# Reading an antibody interface on SecB

The target is the protein-export chaperone SecB from Bacteroidia, or possibly one domain of it. The site comprises strand residues R13, I14, Y15, E16, K18, D51, R55, V56, K58, I80 and E82, and loop residues E53 and L54.

Target sequence: MVEKQLKFEHPFRIYEIKTNSFSVKDLKSEEAESFSAKDLTFKTRPSFGFDEELRVIKVSLNISYSYKEEDYLRIDVDTIFEIAEVENLPLQDKNLLATLLGIAFSTTRGIILTLTVGNFMNKFYLPIINPSEIIEDSFK

The starting antibody Fv, with heavy and light variable domains: VH: QVQLQQSGAELARPGASVKLSCKASGYDFDESFMQWLKQRPGQGLEWIGAILIRNGNAKFTQKFKDKATLTADKSSTTAYMQLSSLASEDSAVYYCARQEGLRDDHMYWGQGTTLTVSS VL: QAVVTQESALTTSPGETVTLTCRSSTGADVARQDVNWVQEKPDHLFTGLIGGTSNRMPGVPARFSGSLIGDKAALIITGAQTEDEAIYFCALWINFLYVFGGGTKLTVL

The predicted pose of the binder on its target:
Amino acid sequence: MVEKQLKFEHPFRIYEIKTNSFSVKDLKSEEAESFSAKDLTFKTRPSFGFDEELRVIKVSLNISYSYKEEDYLRIDVDTIFEIAEVENLPLQDKNLLATLLGIAFSTTRGIILTLTVGNFMNKFYLPIINPSEIIEDSFK
Amino acid sequence: QVQLQQSGAELARPGASVKLSCKASGYDFDESFMQWLKQRPGQGLEWIGAILIRNGNAKFTQKFKDKATLTADKSSTTAYMQLSSLASEDSAVYYCARQEGLRDDHMYWGQGTTLTVSS
Amino acid sequence: QAVVTQESALTTSPGETVTLTCRSSTGADVARQDVNWVQEKPDHLFTGLIGGTSNRMPGVPARFSGSLIGDKAALIITGAQTEDEAIYFCALWINFLYVFGGGTKLTVL
């Protein structure tokens, strides 16, 4: 096999990723012993920010893991994308927005796994989502 | 380390234009956000605008949108601000300041360039 | 638009703890915005102190710290020294631009 050099030749690129806040609790001993994965839910609140002058799109993800209606993990992550060589931001390009959301969501899944090393929640993963469905709902 | 060296003092007449420079070193110039600020004597700081070096796009405070133009030369790692239609209120010290990205983080300052507009 | 307010002047003595504050008087919630602190010494010498509300720049003495106190951002100088006599600006990072306060002149007698 030949090692390949990665090239980033897309109409957009990741400019910056930042974790704005993160918190996680330990389960109490009794809760850990009786834990049921079916009581674990994942909540997400995505939003988009645009800056026409700088030509950037910000995908903001607010995510929580809830067990029996109590939040045990919360995280806020911003992923900032630079949009190459366009006169206007493609604010109605649903395919682009879905792609950016997918990237941000997958990135956040990895961040959570890294930050939860040693915590009980480390063995649970953000579900695979359909970004296009989320974007379509946002346009309604 | 991060260093920003600004051009020397400028004397200009009303109605003229001037181009100020900010030579950067010690960091990845192409992946940064270069800001420009104005300070008149006895006044606070005014944020003029900033340029995202990689793509050359710039953002300005409304007051400066028709006054300032921001550019950069990646090969010389130098940022520029051109001020047009100079007037006496443009007499000030002008600073460049570097921010690592598009989040609030450590800000590194140039030494300033004094502009005097004499009528 | 947001207006950032700082004390115009404060006086302290060597060894005392002094707190400079920074708040928005319109629309912006300082607790939800990143805050930058900058020191101006004579001859227009600007030095960054704090970014991201509380992240001290390399080389800045440990006596400088940044935090949030209620709806205000604070720059705390624990054990002020005579060389800390300067003007201190805060700036709010809002929608990819900074809004600067008017600055606080700190006198150390």

Residues are numbered sequentially along each chain. Every structure and effect on binding here comes from computation, not experiment.

## CDR-H3 and the target's E16 and K18

Heavy-chain R103 lies against the target's E16 and K18, its positive charge close to that of the lysine. Might the R103T mutant be expected to bind more poorly?

Result: No, it should bind far better, and R103T is carried forward. Threonine still touches both residues and hydrogen-bonds to E16, while heavy-chain D104 gains a backbone hydrogen bond to K18. The likely benefit is that a short polar side chain suits the glutamate without repelling the lysine.

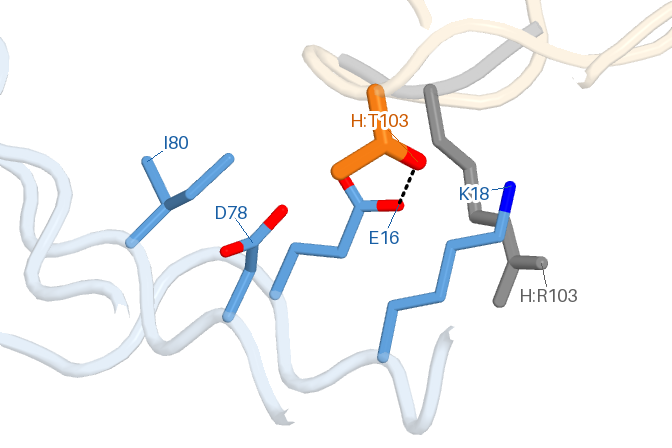
Heavy-chain R103T near E16 and K18, with the old side chain gray, the new one orange and target residues blue. Only one of the repeated predictions is pictured each time, with dashes for its possible hydrogen bonds; the description keeps to bonds found in a majority of the models.

## CDR-L3 and CDR-H1

Light-chain F96, in CDR-L3, rests on the target's F50, D51, L54 and V56. Can you tell me whether F96N improves or worsens binding?

Result: It is predicted to worsen it, so F96 stays. Asparagine hydrogen-bonds to D51 and still touches L54, but loses F50 and V56. One polar bond apparently cannot replace a ring covering a partly hydrophobic patch.

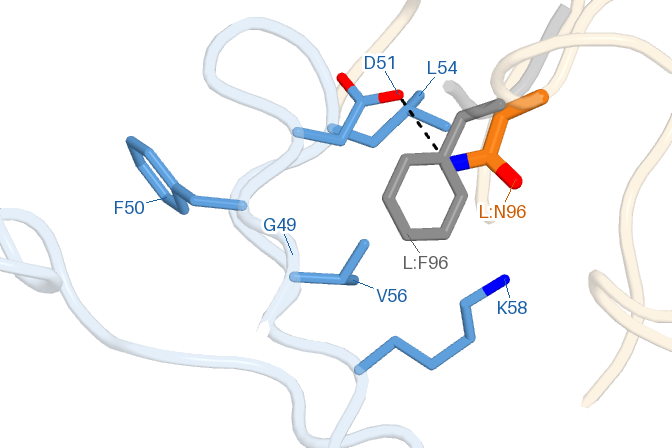
Light-chain F96N near the target's F50, D51, L54 and V56.

Heavy-chain E31, in CDR-H1, forms a salt bridge with the target's R13 and a backbone hydrogen bond to Y15. Does E31T impair binding?

Result: No, modelled binding improves, and E31T joins the best design so far. The salt bridge goes, but the bond to Y15 survives. Heavy-chain L52 now touches the target's E82, and heavy-chain R54 hydrogen-bonds to the backbone of I14. Threonine may let neighboring CDR-H2 settle more closely, outweighing the lost charge pair.

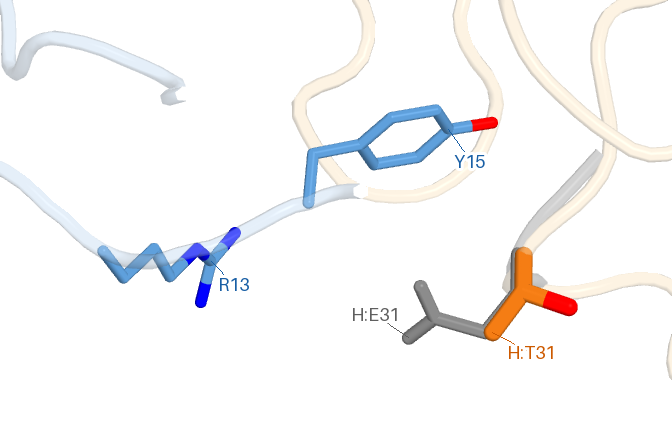
Heavy-chain E31T beside the target's R13 and Y15.

In this design, light-chain F96 reaches the target's G49, F50, D51, L54, V56 and K58. Does the F96Y mutant bind more tightly than the best design so far?

Result: No, it should bind about as tightly, and it is not adopted. Tyrosine holds D51, L54 and V56 but releases the others, and a salt bridge from heavy-chain D105 to K18 disappears. A ring on the central residues seems sufficient.

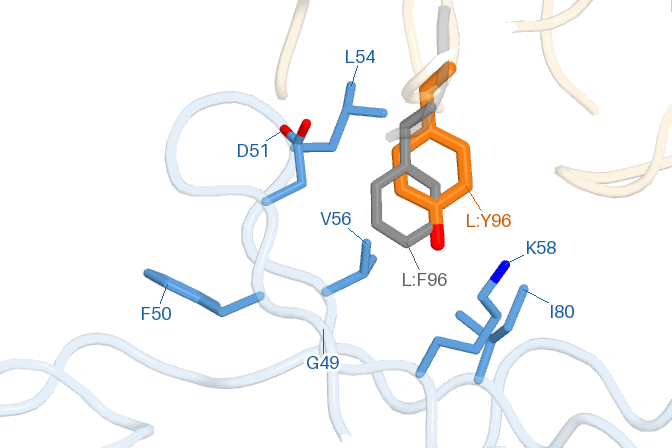
Light-chain F96Y near the target's D51, L54 and V56.

Now take heavy-chain T31S/G101R with light-chain F96L. T31 bonds through its backbone to the target's Y15, G101 in CDR-H3 only grazes Y15 and E16, and F96 covers the patch around L54. Would you expect poorer binding?

Result: Yes, far poorer binding is expected, and all three mutations are dropped. Serine keeps the Y15 bond and arginine lies against E16, but leucine reaches only D51 and L54. Heavy-chain R54 loses its bond to I14, and D105 its bridge to K18. Losing the ring and crowding the glycine position are both plausible costs, which this mutant cannot separate.

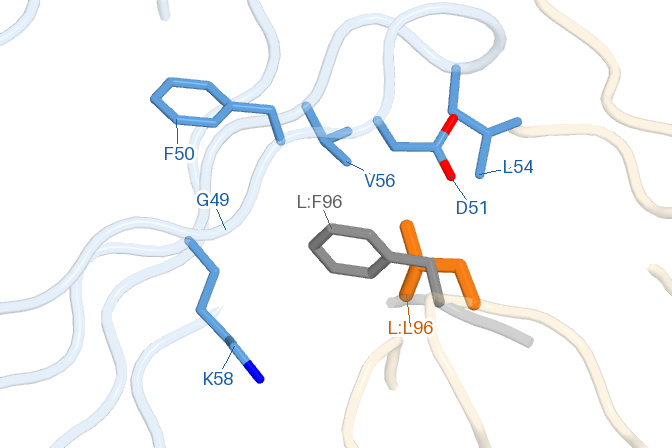
Light-chain F96L near the target's D51, L54 and V56.

## CDR-L2 and the loops facing L54

Light-chain N55, in CDR-L2, has no lasting contact with the target. Does N55D improve or worsen binding?

Result: Neither; it looks neutral in the prediction and is set aside. Aspartate makes no stable contact either, so its charge probably has no partner on the target.

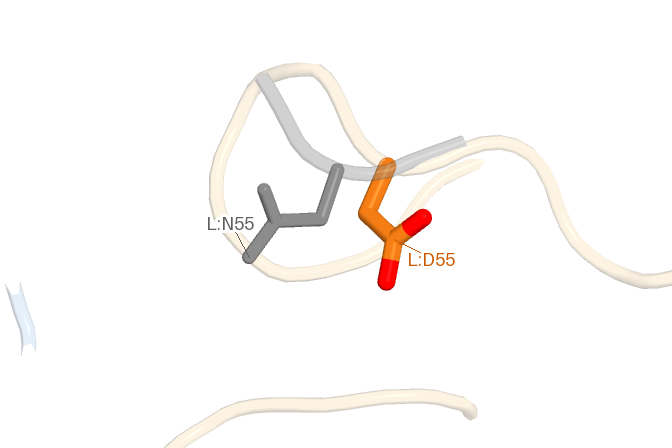
Light-chain N55D, with no target residue near enough to draw.

Its neighbor, light-chain S54, also stays clear of the target. Does S54T impair binding?

Result: No, computed binding is left intact, and the design keeps serine. Threonine likewise sits away from the interface, where an extra methyl group presumably matters little.

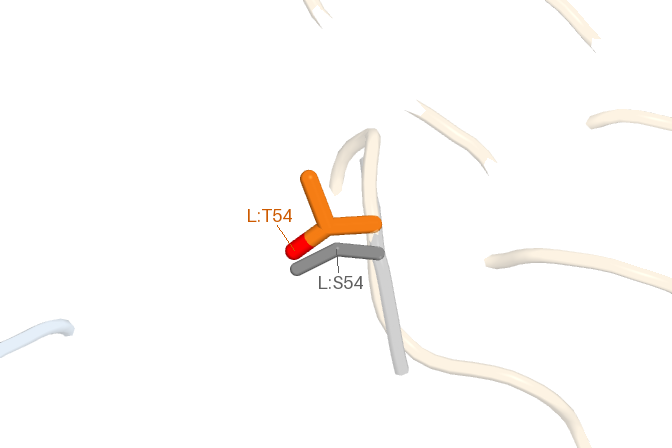
Light-chain S54T, with no target residue in range.

Next, combine heavy-chain F33V with light-chain N55D/F96Y. F33, in CDR-H1, leans on the target's L54, F96 covers L54 and its surroundings, and N55 is off the interface. Does this mutant bind more tightly than the best design so far?

Result: Yes, it is predicted to bind more tightly, and all three mutations are carried forward. Valine merely brushes Y15, aspartate remains out of contact, and tyrosine rests on D51, L54 and V56. Heavy-chain D105 loses its bridge to K18. These contacts do not explain the gain. Both light-chain mutations looked neutral alone, which hints at F33V, but it was never tried alone and the combination may matter.

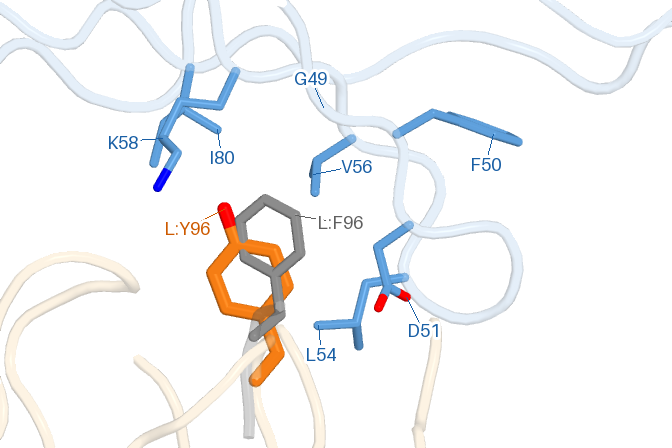
Light-chain F96Y, within the combined mutant, near the target's D51, L54 and V56.

## CDR-H2 and the target's R13 and E82

Heavy-chain R54 lies against the target's R13 and Y15, hydrogen-bonds to the I14 backbone and forms a salt bridge with E82. It also carries the same charge as nearby R13. Might R54E be expected to bind more poorly?

Result: Yes, it should bind far more poorly, so R54 stays. Glutamate hardly reaches R13 and keeps none of the other contacts. Heavy-chain T31 also loses its bond to Y15, and heavy-chain N55 its bond to the target's L54 backbone. Arginine's ties to E82 and I14 seem to outweigh any repulsion from R13, and an acid may itself be repelled by E82.

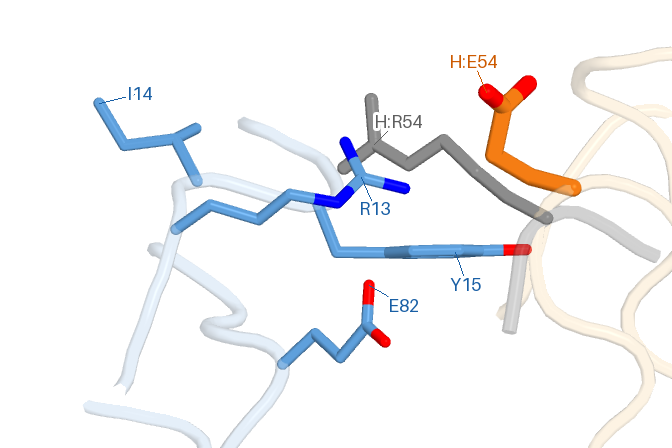
Heavy-chain R54E among the target's R13, I14, Y15 and E82.

Consider heavy-chain T31D/N57R/H106Y. T31 bonds to the target's Y15, N57 touches L54 and hydrogen-bonds to its backbone, and H106 in CDR-H3 makes no stable contact. Will binding improve or worsen?

Result: It is predicted to worsen greatly, and the mutant is discarded. Aspartate only grazes Y15, and tyrosine stays out of contact. Arginine touches the target's L54 and R55 and pairs with E85, but it brings like charge near R55 and lacks the backbone bond. Light-chain D34 gains a salt bridge to K18, while heavy-chain R54 loses its bond to I14. The new charge pairs apparently fail to repay the lost hydrogen bonds, though no single mutation can be blamed.

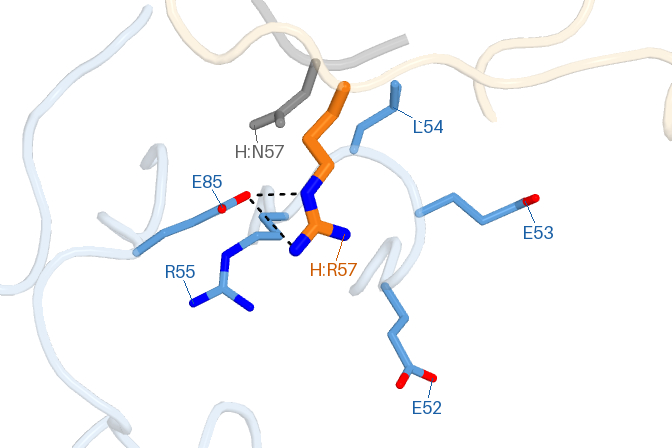
Heavy-chain N57R near the target's L54, R55 and E85.

What about heavy-chain N57D/A58Y/G101D? N57 bonds to the target's L54 backbone, A58 skims E53 and L54, and G101 skims Y15 and E16. Does this set impair binding?

Result: Yes, predicted binding is severely impaired, and none of it is kept. The mutant has no reliable modelled placement, so its contacts are unknown. New acids near the target's E53 and E16, or a ring replacing alanine, could be responsible, but that is conjecture.

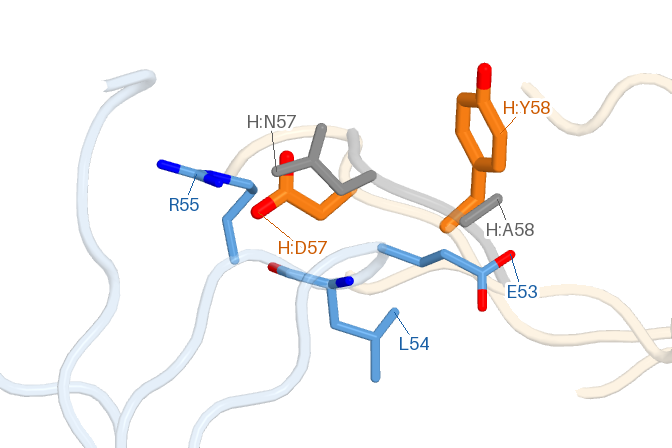
Heavy-chain N57D/A58Y laid onto the earlier design's pose, near the target's E53, L54 and R55.

Now take heavy-chain R54A/A58M with light-chain Y96F. R54 links the target's R13, I14, Y15 and E82, A58 skims E53 and L54, and Y96 covers D51, L54 and V56. Is binding tighter than in the best design so far?

Result: No, it should be much weaker, and the mutations are dropped. Alanine has no lasting contact, methionine only brushes E53 and L54, and phenylalanine adds F50. Heavy-chain T31 and N55 again lose their bonds to the target's Y15 and L54. Losing arginine is the likeliest cause, given R54E, although it is not isolated here.

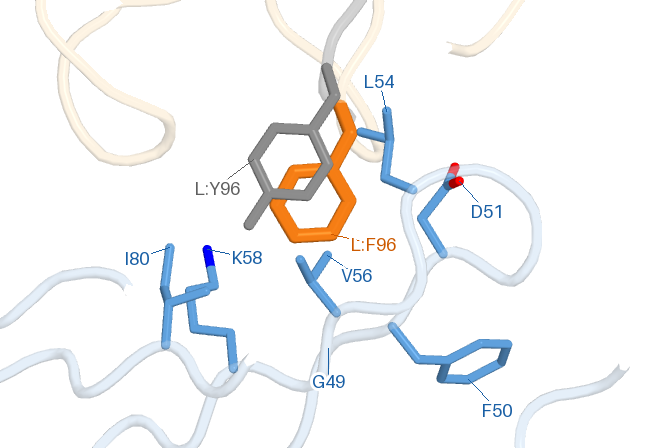
Light-chain Y96F near the target's F50, D51, L54 and V56.

Suppose heavy-chain R54, with its bonds to the target's I14 and E82, becomes leucine. Would you expect R54L to bind more poorly?

Result: Yes, poorer binding is expected, though the drop is smaller than with R54E, and arginine remains. Leucine lies against R13, Y15 and E82 but makes neither the hydrogen bond nor the salt bridge. Bulk seems to supply only part of what arginine offers.

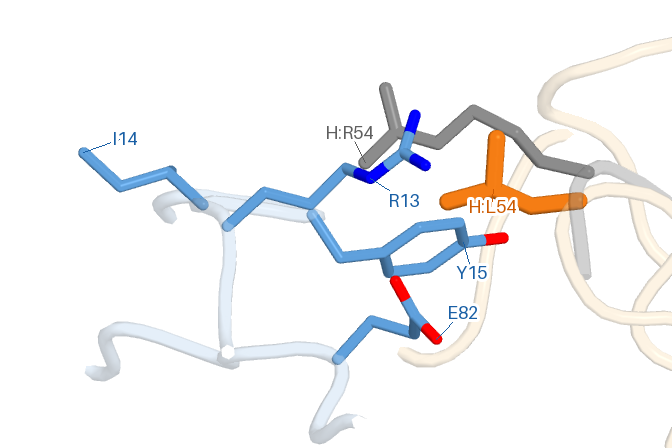
Heavy-chain R54L among the target's R13, I14, Y15 and E82.

## CDR-L2

Light-chain S54 is still clear of the target, now with D55 beside it. Does S54T improve or worsen binding in this setting?

Result: Neither; the prediction again looks neutral, and serine stays. Threonine still makes no stable contact, which probably explains the indifference.

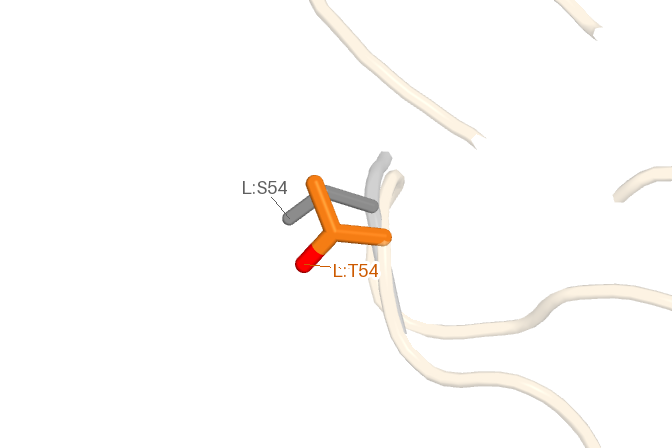
Light-chain S54T, with no target residue close enough to show.

## The whole interface

The best design overall carries heavy-chain E31T/F33V/R103T and light-chain N55D/F96Y. It is predicted to bind far better than the start, with moderate confidence in the modelled interface.

Its sequence: VH: QVQLQQSGAELARPGASVKLSCKASGYDFDTSVMQWLKQRPGQGLEWIGAILIRNGNAKFTQKFKDKATLTADKSSTTAYMQLSSLASEDSAVYYCARQEGLTDDHMYWGQGTTLTVSS VL: QAVVTQESALTTSPGETVTLTCRSSTGADVARQDVNWVQEKPDHLFTGLIGGTSDRMPGVPARFSGSLIGDKAALIITGAQTEDEAIYFCALWINYLYVFGGGTKLTVL

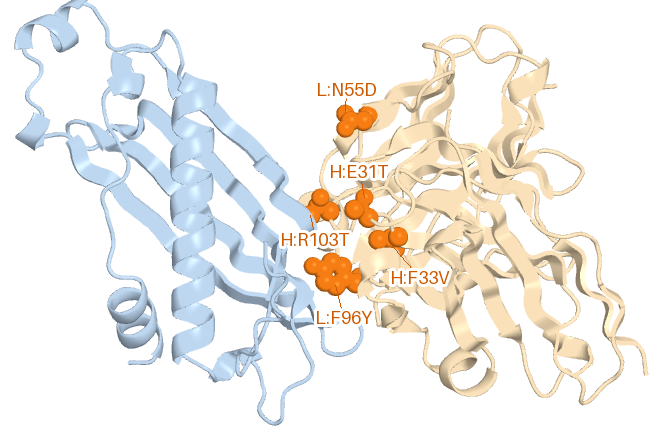
The final complex, with the target pale blue, the binder pale orange and side chains that differ from the start as orange spheres.

The predictions favor arginine at heavy-chain 54, reaching the target's E82 and I14 backbone, and short, uncharged threonines at heavy-chain 103 and 31, facing E16/K18 and Y15 respectively. They favor an aromatic ring at light-chain 96 over D51, L54 and V56. Valine at heavy-chain 33 is supported only in combination.

Other modelled contacts were never varied alone. Heavy-chain L52 and L102 cover the target's Y15, with L102 also reaching V56 and I80. Heavy-chain N55 and N57 hydrogen-bond to the L54 backbone, and K59 and K65 pair with D51 and E53.

The predictions argue against a positive charge at heavy-chain 103 beside K18, against replacing heavy-chain R54, and against trading the light-chain ring for a small polar group. More tentatively, they discourage charged residues at heavy-chain 31, 57 and 101 and bulk at 58. The mutations tried at light-chain 54 and 55 offer no predicted gain on their own.